Side-chain changes in a nanobody against PTS system fructose IIA component

The target was the PTS system fructose IIA component from Lentilactobacillus.

Target sequence: MISIIVASHGEFAEALIHTSEMIAGKQQNVAAVTLVPSDGIDALESKFKDVFKKLPRNDILILTDLWGGSPFNAASKFVAEDPAHNALIAGVNLPLLLEAYMIKDQSLSKVVDHLTNVAASSIKQFELPDQSDGEDDLL

Starting nanobody, numbered sequentially along the chain: EVQLVESGGGLVQPGRSLTLSCAASGFLSDFLRMGWYRQAPGKQRELVAAILILGIFYADSVKGRFTISRDNAKNSIYLQMNSLRPEDTALYYCAAPTRGPDSRIYWGQGTQVTVSS

The predicted pose of the binder on its target:
């Protein structure tokens, strides 16, 4: 069983959780951390600490918007303090968050392995069906 | 409202195969998890296999032996169980959440799989 923190610039994390719950229903053990323009590094780290206190003593997966952004950098400090029980993935989107919800009952390492293995599938170009099978049909 | 009906359980010898089916009388969505769970006597219900939004998840104990598949036209999912072992003996449940903010997990009635000599 894991808990999930979604962390982002602005309201993206809250909106992402809200939208995901419209699809998958209300989720337990999921929280947001948002960076607003008035936040310094200390305020952002305090928001993470507050969320860590509210969540159960489960292992924690942190999902951030941008690699190397302030939410990512703040989260990385918490992972470095306890890497056996915390993990961090950047580049969260709605399909990836929904995927994580469905396996929250698994171990942190299994969830991370699954998400990283399927992440590329979350972005797909629409392609027209292949026409080669219908070459005998000249219309 | 969704109803889930499992079928295909039975008594089989070790090493044999079975195919479980779950028919849904309602809308299946590409965005929602459908999966197979099992519960052996005296044990907690465990996830066996699930078709997720991005990929397929298998429990370690069944990976390589079981295959989950979906037929959206028939509103059904399947579990192909090969190389069955006595420890696969359980009541197998199909599960799917309903759509929307009032989402609940619907469970089927279960189908018994017994692997015994």
């Amino acid at each position: 069983m894991i808990s999930i923190i979604v962390a982002s610039h602005g309201e993206f994390a809250e909106a992402l959780i809200h939208t995901s719950e419209m699809i998958a229903g209300k989720q337990q053990n999921v929280a947001a951390v948002t960076l607003v323009p008035s936040d310094g590094i200390d305020a952002l780290e305090s928001k993470f600490k507050d969320v860590f206190k509210k969540l159960p003593r489960n292992d924690i997966l942190i999902l951030t918007d941008l690699w190397g952004g302030s939410p990512f950098n703040a989260a990385s400090k918490f992972v470095a303090e306890d890497p056996a029980h915390n993990a961090l993935i950047a580049g969260v989107n709605l399909p990836l968050l929904l995927e994580a919800y469905m396996i929250k009952d698994q171990s942190l390492s299994k969830v991370v392995d699954h998400l990283t293995n399927v992440a590329a599938s979350s972005i797909k170009q629409f392609e027209l069906p292949d026409q080669s099978d219908g070459e005998d049909d000249l219309l | 409202e969704v109803q889930l009906v499992e079928s295909g359980g039975g008594l089989v010898q070790p090493g044999r195969s079975l195919t479980l089916s779950c028919a849904a009388s309602g809308f299946l969505s590409d965005f929602l998890r459908m999966g197979w769970y099992r519960q052996a006597p005296g044990k907690q219900r465990e996830l066996v296999a699930a078709i997720l939004i991005l990929g397929i998840f298998y429990a370690d104990s069944v990976k390589g032996r079981f295959t989950i598949s979906r037929d959206n036209a028939k509103n059904s999912i399947y579990l192909q169980m090969n190389s069955l072992r006595p420890e696969d003996t359980a009541l197998y449940y199909c599960a799917a959440p309903t759509r929307g903010p009032d989402s609940r997990i619907y469970w089927g009635q279960g189908t018994q799989v017994t692997v015994s000599s």

All structures and binding outcomes described here were computed by a model, and none was measured.

The first trial changed the binder's glycine 55 to asparagine, glycine 100 to isoleucine and serine 103 to asparagine. By the model, this variant was far less likely to bind than the starting design, which remained the running best. Gly55 in CDR2 had made a backbone hydrogen bond to target Glu99, while the CDR3 positions had only grazed the target around Gly25. The variant could not be placed reliably, and no single change could be blamed.

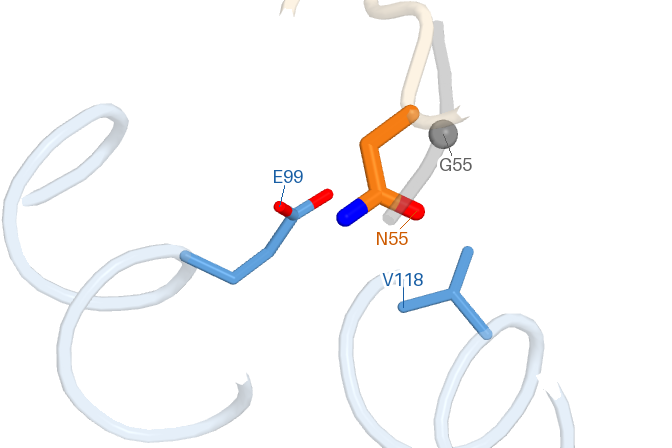
Glycine 55 to asparagine, overlaid on the earlier pose, with the old residue in gray, the new in orange and target Glu99 and Val118 in blue. The close-ups each come from a single predicted structure, whose polar contacts are dashed; the text goes by what most predictions agree on, which may be fewer bonds.

Trial 2 changed the binder's phenylalanine 31 to alanine, which was expected to hurt and was not kept. This CDR1 ring had only brushed target Ile23, yet the alanine variant had no dependable pose. So light a contact did not readily explain the loss.

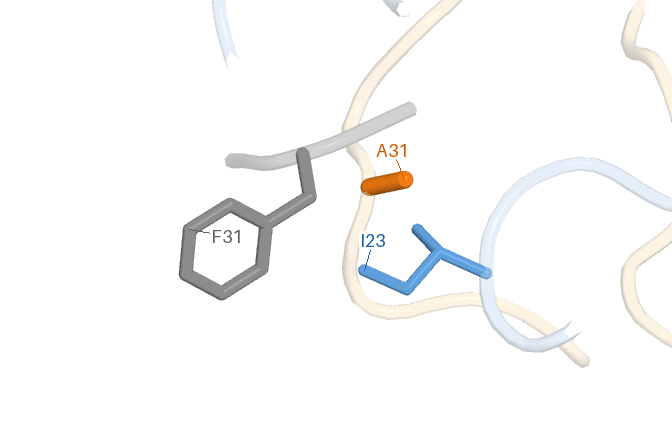
Phenylalanine 31 to alanine, beside target Ile23.

In trial 3, changing the binder's glycine 55 to tyrosine made binding far less likely, by the model, and the starting design stayed. Glycine had bonded to target Glu99 through its backbone, whereas tyrosine gave no trustworthy placement. A bulky ring may not have fitted so close to the target helix, or the loop may have needed glycine's unusual backbone freedom. Either reading would also fit the earlier asparagine variant.

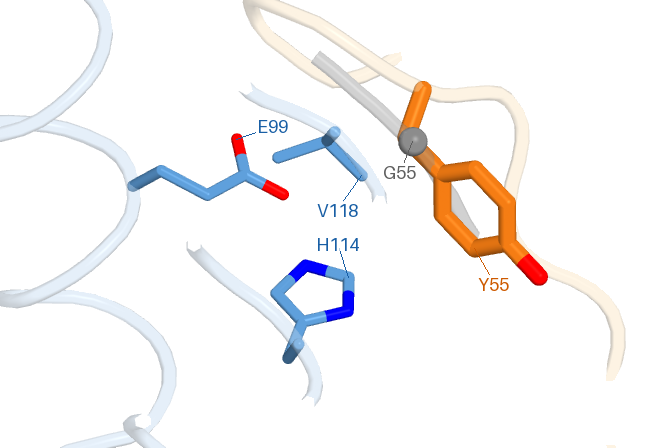
Glycine 55 to tyrosine, with target Glu99, His114 and Val118.

Trial 4 changed the binder's aspartate 30 to asparagine, arginine 33 to lysine and isoleucine 53 to leucine. Together these were expected to help greatly, and the variant became the running best. Leu53 kept the backbone hydrogen bond to target Glu99 and the contact with Leu98, but lay against Pro95 instead of Met102. Binder Lys33, like the arginine, rested on target Met102 and bonded to its backbone, and position 30 made no lasting contact in either form.

Farther away, binder Gly100 gained backbone-to-backbone hydrogen bonds with target Ile23 and Gly25, and binder Pro101 settled against target Met22. Leucine's different branching may have reseated the binder and let CDR3 engage, but none of the changes was tested alone.

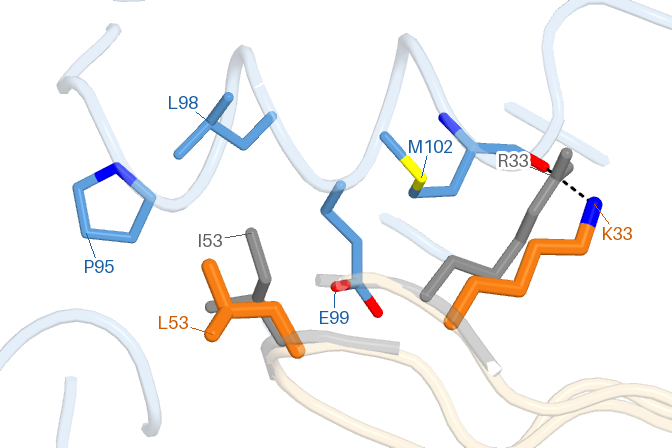
Isoleucine 53 to leucine and arginine 33 to lysine, with target Pro95, Leu98, Glu99 and Met102.

Trial 5 changed the binder's phenylalanine 31 to alanine, phenylalanine 57 to tyrosine and isoleucine 105 to glutamate. The result was more likely to bind, by the model, and took over as the running best. Tyr57 stayed against target Gln106 and His114, left Ile103 and Lys110, and added a hydrogen bond to Gln106, presumably through its hydroxyl. Binder Leu47 also reached that glutamine, while binder Lys33 lost its hydrogen bond.

Positions 31 and 105 had no persistent contact before or after, so tyrosine was a plausible but unproven contributor. Ala31, unfavorable alone in the starting design, was carried forward in this new setting.

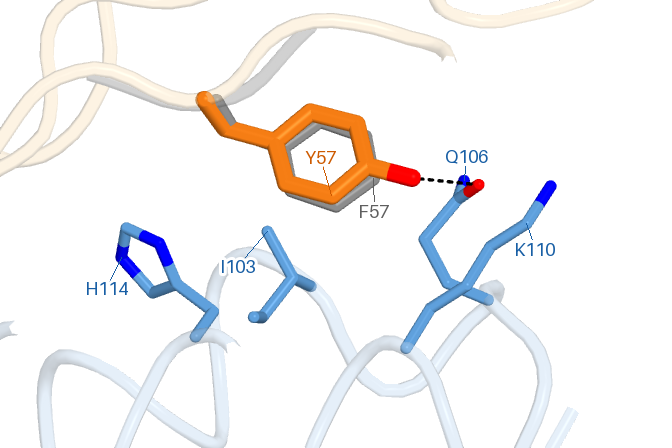
Phenylalanine 57 to tyrosine, with target Ile103, Gln106, Lys110 and His114.

In trial 6 the binder's changes were leucine 54 to methionine, tyrosine 57 to serine and proline 101 to threonine. They were expected to hurt badly and were dropped. Met54 preserved the leucine's contacts, but the small Ser57 only skimmed target Gln106, Lys110 and His114 and lost the hydrogen bond. Thr101 made no stable contact, and neighboring Gly100 lost its bonds to the target backbone. Removing the aromatic ring and loosening CDR3 seemed likelier causes than the methionine.

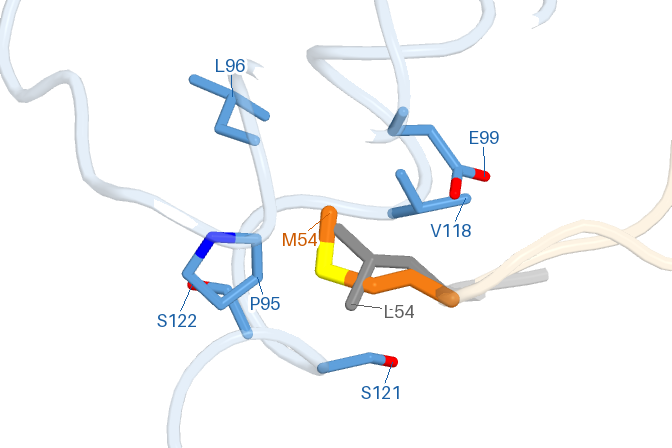
Leucine 54 to methionine, among target Pro95, Leu96, Glu99, Val118, Ser121 and Ser122.

Trial 7 changed the binder's leucine 54 to alanine, glycine 100 to asparagine and serine 103 to glutamine. The model rated this far less likely to bind than the running best, which stood. Leu54 had covered a patch including target Pro95, Leu96 and Val118, which alanine was probably too short to fill. In CDR3, Gly100 had bonded to the target backbone and Ser103 had touched target Ala24. Without a reliable new pose, the effects could not be separated.

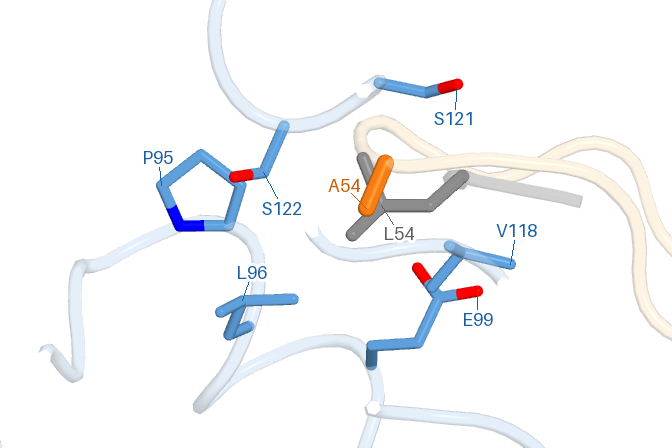
Leucine 54 to alanine, among target Pro95, Leu96, Glu99, Val118, Ser121 and Ser122.

Changing only the binder's glycine 100 to isoleucine, in trial 8, was expected to hurt, so glycine stayed. Isoleucine lay against target Met22, Ile23 and Gly25, but the backbone hydrogen bonds to Ile23 and Gly25 disappeared. The branched side chain probably kept the backbones from pairing. Neither its added contact nor the return of binder Lys33's hydrogen bond appeared to compensate.

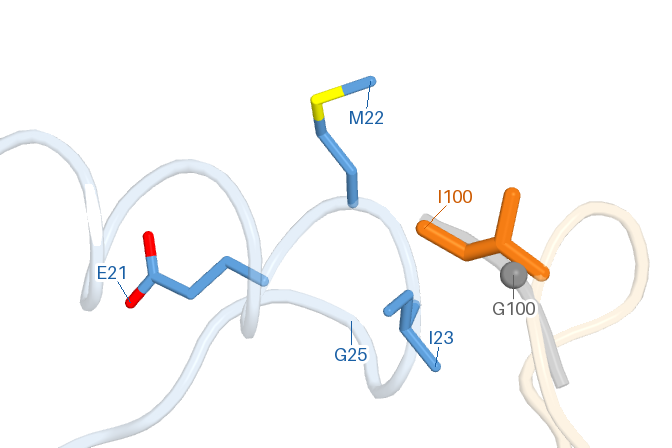
Glycine 100 to isoleucine, with target Glu21, Met22, Ile23 and Gly25.

Trial 9 changed the binder's leucine 32 to tyrosine, leucine 52 to arginine and glycine 100 to serine. Binding became far less likely, by the model, and the set was discarded. Leu32 had sat among target Ile23, Ala24, Leu98 and Met102, and Leu52 against target Glu99, Ile103 and His114. Larger, more polar residues may have suited these mostly hydrophobic surroundings poorly, even with a glutamate near the arginine, and serine may have disturbed CDR3. No convincing pose emerged to check either idea.

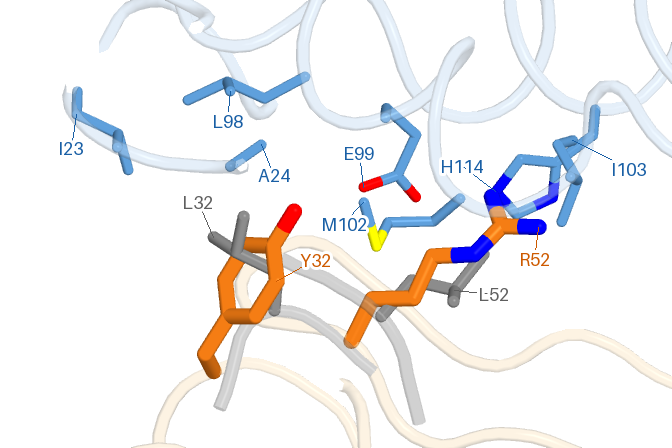
Leucine 32 to tyrosine and leucine 52 to arginine, overlaid on the earlier pose, near target Ile23, Leu98, Glu99, Met102 and His114.

Trial 10 changed the binder's leucine 54 to valine, isoleucine 56 to leucine and glycine 100 to alanine. This combination was expected to hurt and was not carried forward. The shorter Val54 no longer reached target Leu96, and Ala100 kept the backbone bond to target Ile23 but lost that to Gly25. Binder position 56 remained at the margin, near target His114. Either loss could have mattered, conservative though the changes were.

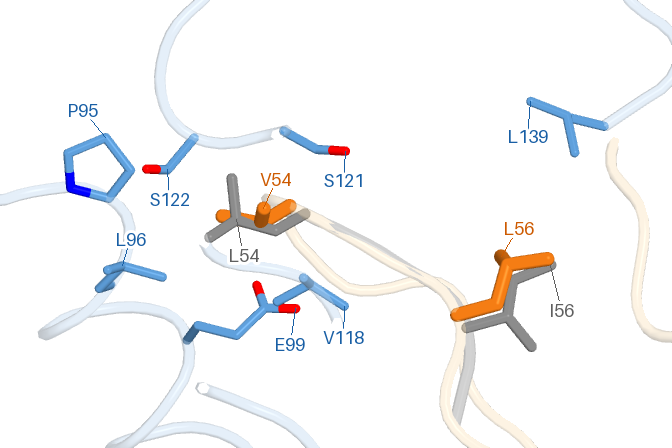
Leucine 54 to valine and isoleucine 56 to leucine, with target Pro95, Leu96, Glu99, Val118 and Leu139.

With proline 97 changed to valine in trial 11, the binder was more likely to bind, by the model, and became the running best. Proline had hardly reached target Met102, whereas valine rested against it, a good hydrophobic match. Binder Lys33 regained its bond to that methionine's backbone, and framework Tyr37 gained a hydrogen bond to target Asp105. The gain belonged to this single change, though it could have come from closer packing, a less constrained CDR3 base or both.

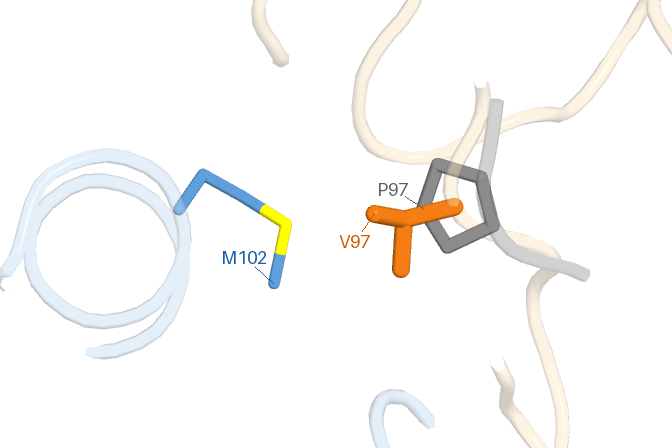
Proline 97 to valine, beside target Met102.

Trial 12 changed the binder's leucine 32 to alanine, isoleucine 56 to leucine and tyrosine 57 to phenylalanine. These were expected to hurt, and the running best held. Ala32 still touched target Met102 but gave up Ile23 and Ala24. Phe57 lost the hydrogen bond to target Gln106 while adding contact with Ile103 and Lys110, and Leu56 stayed peripheral. The reduced reach at position 32 and the missing hydroxyl were both candidate causes.

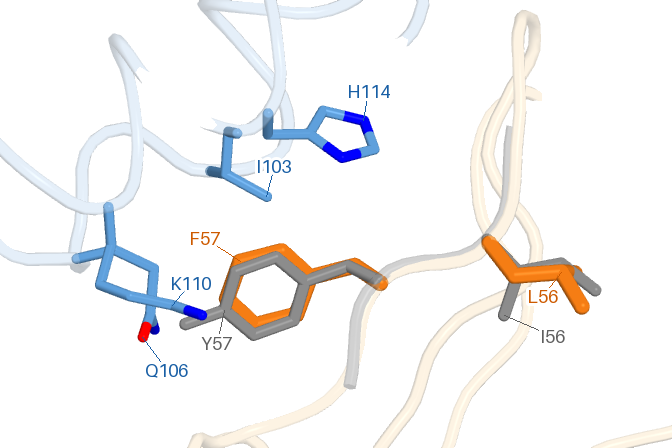
Tyrosine 57 to phenylalanine and isoleucine 56 to leucine, with target Ile103, Gln106, Lys110 and His114.

In trial 13, changing the binder's isoleucine 56 to serine, arginine 99 to leucine and proline 101 to serine left it less likely to bind, by the model, and nothing was kept. Positions 56 and 99 retained their contacts, and Ser101 even added a backbone hydrogen bond with target Met22. However, binder Tyr37 lost its bond to target Asp105. Losing proline's rigidity may also have mattered, but the contacts gave no clear explanation.

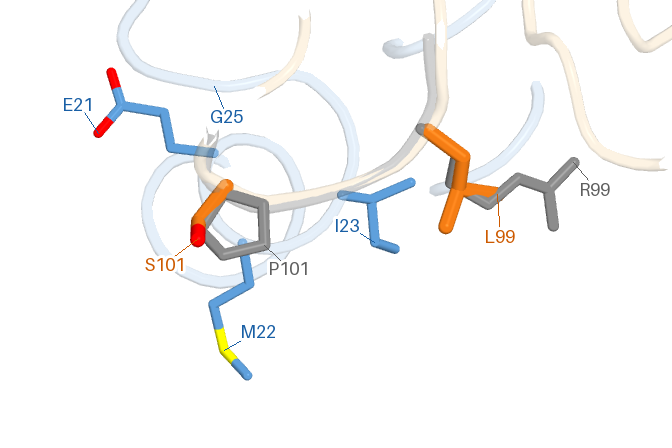
Proline 101 to serine and arginine 99 to leucine, with target Glu21, Met22, Ile23 and Gly25.

Trial 14 changed the binder's leucine 52 to methionine. The model found it about as likely to bind as the running best, so leucine stayed. Methionine kept contact with target His114 and traded Glu99 for Met102 and Ile103, while binder Tyr57 shifted its packing from target Gln106 to Ile103. The site apparently accepted another hydrophobic side chain of similar size.

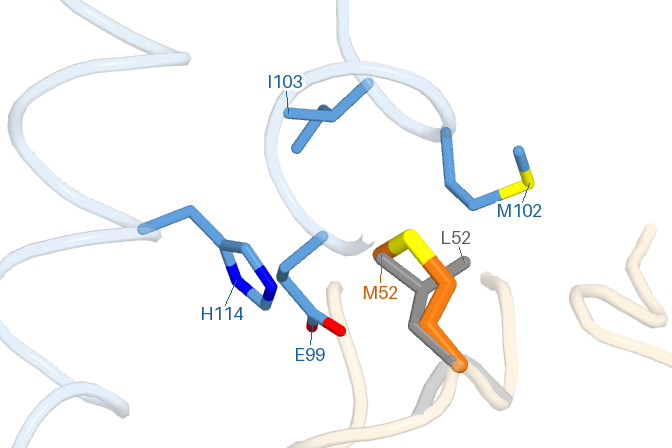
Leucine 52 to methionine, with target Glu99, Met102, Ile103 and His114.

Trial 15 changed the binder's arginine 99 to threonine, proline 101 to leucine and serine 103 to threonine. The set was expected to hurt and was left behind. Thr99 still lay on target Ile23, but Leu101 only grazed target Met22 and Thr103 lost contact with target Ala24. The hydrogen bonds from binder Gly100 and Tyr37 also vanished although neither residue was changed, suggesting that CDR3 had shifted as a whole.

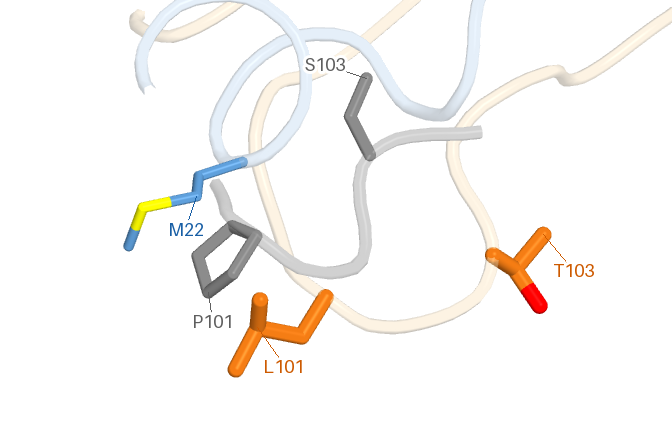
Serine 103 to threonine and proline 101 to leucine, with the earlier binder overlaid on the new pose, near target Met22.

Trial 16 changed the binder's tyrosine 57 to phenylalanine alone. This was expected neither to help nor to hurt, and tyrosine was retained. The ring lost its hydrogen bond to target Gln106, stayed against Gln106 and His114, and gained Ile103. Binder Lys63 also came near the like-charged target Lys110. The hydroxyl thus seemed dispensable, which pointed to the other changes in trial 12, most plausibly Ala32, as the source of that loss.

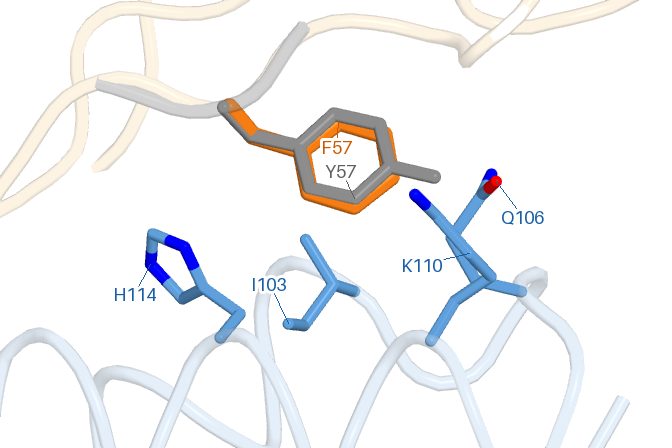
Tyrosine 57 to phenylalanine, with target Ile103, Gln106, Lys110 and His114.

In trial 17 the binder's arginine 99 was changed to tyrosine. By the model, binding was less likely, and arginine stayed. Both side chains lay against target Ile23, so the contacts did not explain the difference. Arginine's charge or flexibility may have been useful, which would also fit the leucine and threonine variants.

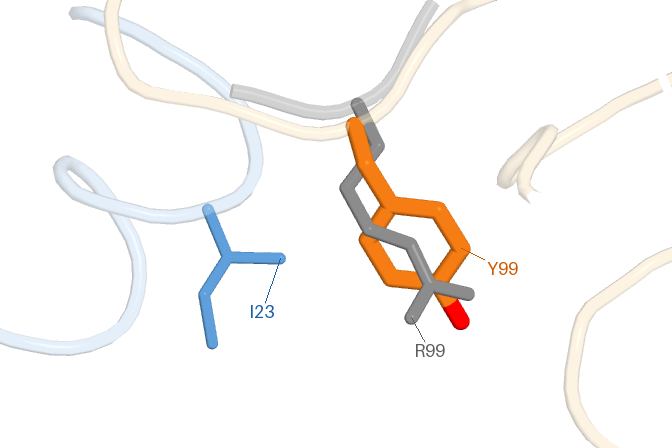
Arginine 99 to tyrosine, beside target Ile23.

The best design overall came from trial 11. It had a confidently predicted interface and was far more likely to bind than the start, by the model. It carried aspartate 30 to asparagine, phenylalanine 31 to alanine, arginine 33 to lysine, isoleucine 53 to leucine, phenylalanine 57 to tyrosine, proline 97 to valine and isoleucine 105 to glutamate.

Final sequence: EVQLVESGGGLVQPGRSLTLSCAASGFLSNALKMGWYRQAPGKQRELVAAILLLGIYYADSVKGRFTISRDNAKNSIYLQMNSLRPEDTALYYCAAVTRGPDSREYWGQGTQVTVSS

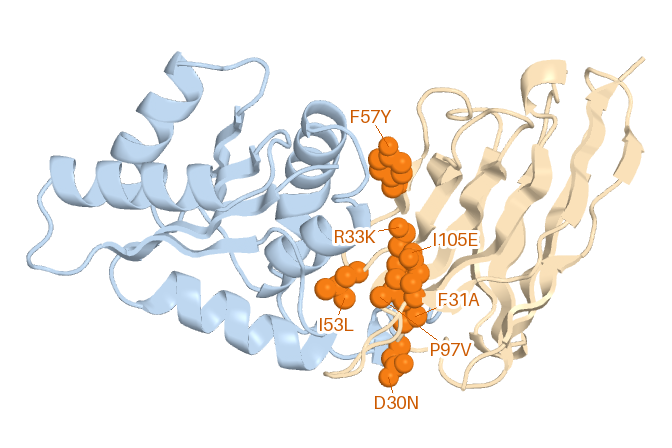
The final complex, with the target in pale blue, the binder in pale orange and side chains that differ from the start as orange spheres.

The predictions favored a hydrophobic CDR2 whose backbone, at positions 53 to 55, bonded to target Glu99. That meant leucines at binder positions 53 and 54 against target Pro95 and its neighbors, glycine at 55, leucine or methionine at 52, and tyrosine or phenylalanine at 57 against target Gln106 and His114. Around target Met102 they favored binder Leu32, Lys33 and Val97, with framework Tyr37 reaching target Asp105. In CDR3 they favored Gly100, flanked by Arg99 and Pro101, pairing with the backbone of target Ile23 and Gly25.

The clearest things to avoid, from single changes, were bulk at binder positions 55 and 100 and tyrosine at 99. Combined changes argued less directly against shortening binder Leu32 or Leu54, putting a charge at 52, removing the ring at 57 or replacing Pro101. Overall, the model preferred side chains that covered the target's hydrophobic patches while leaving the binder's backbone close enough to form hydrogen bonds.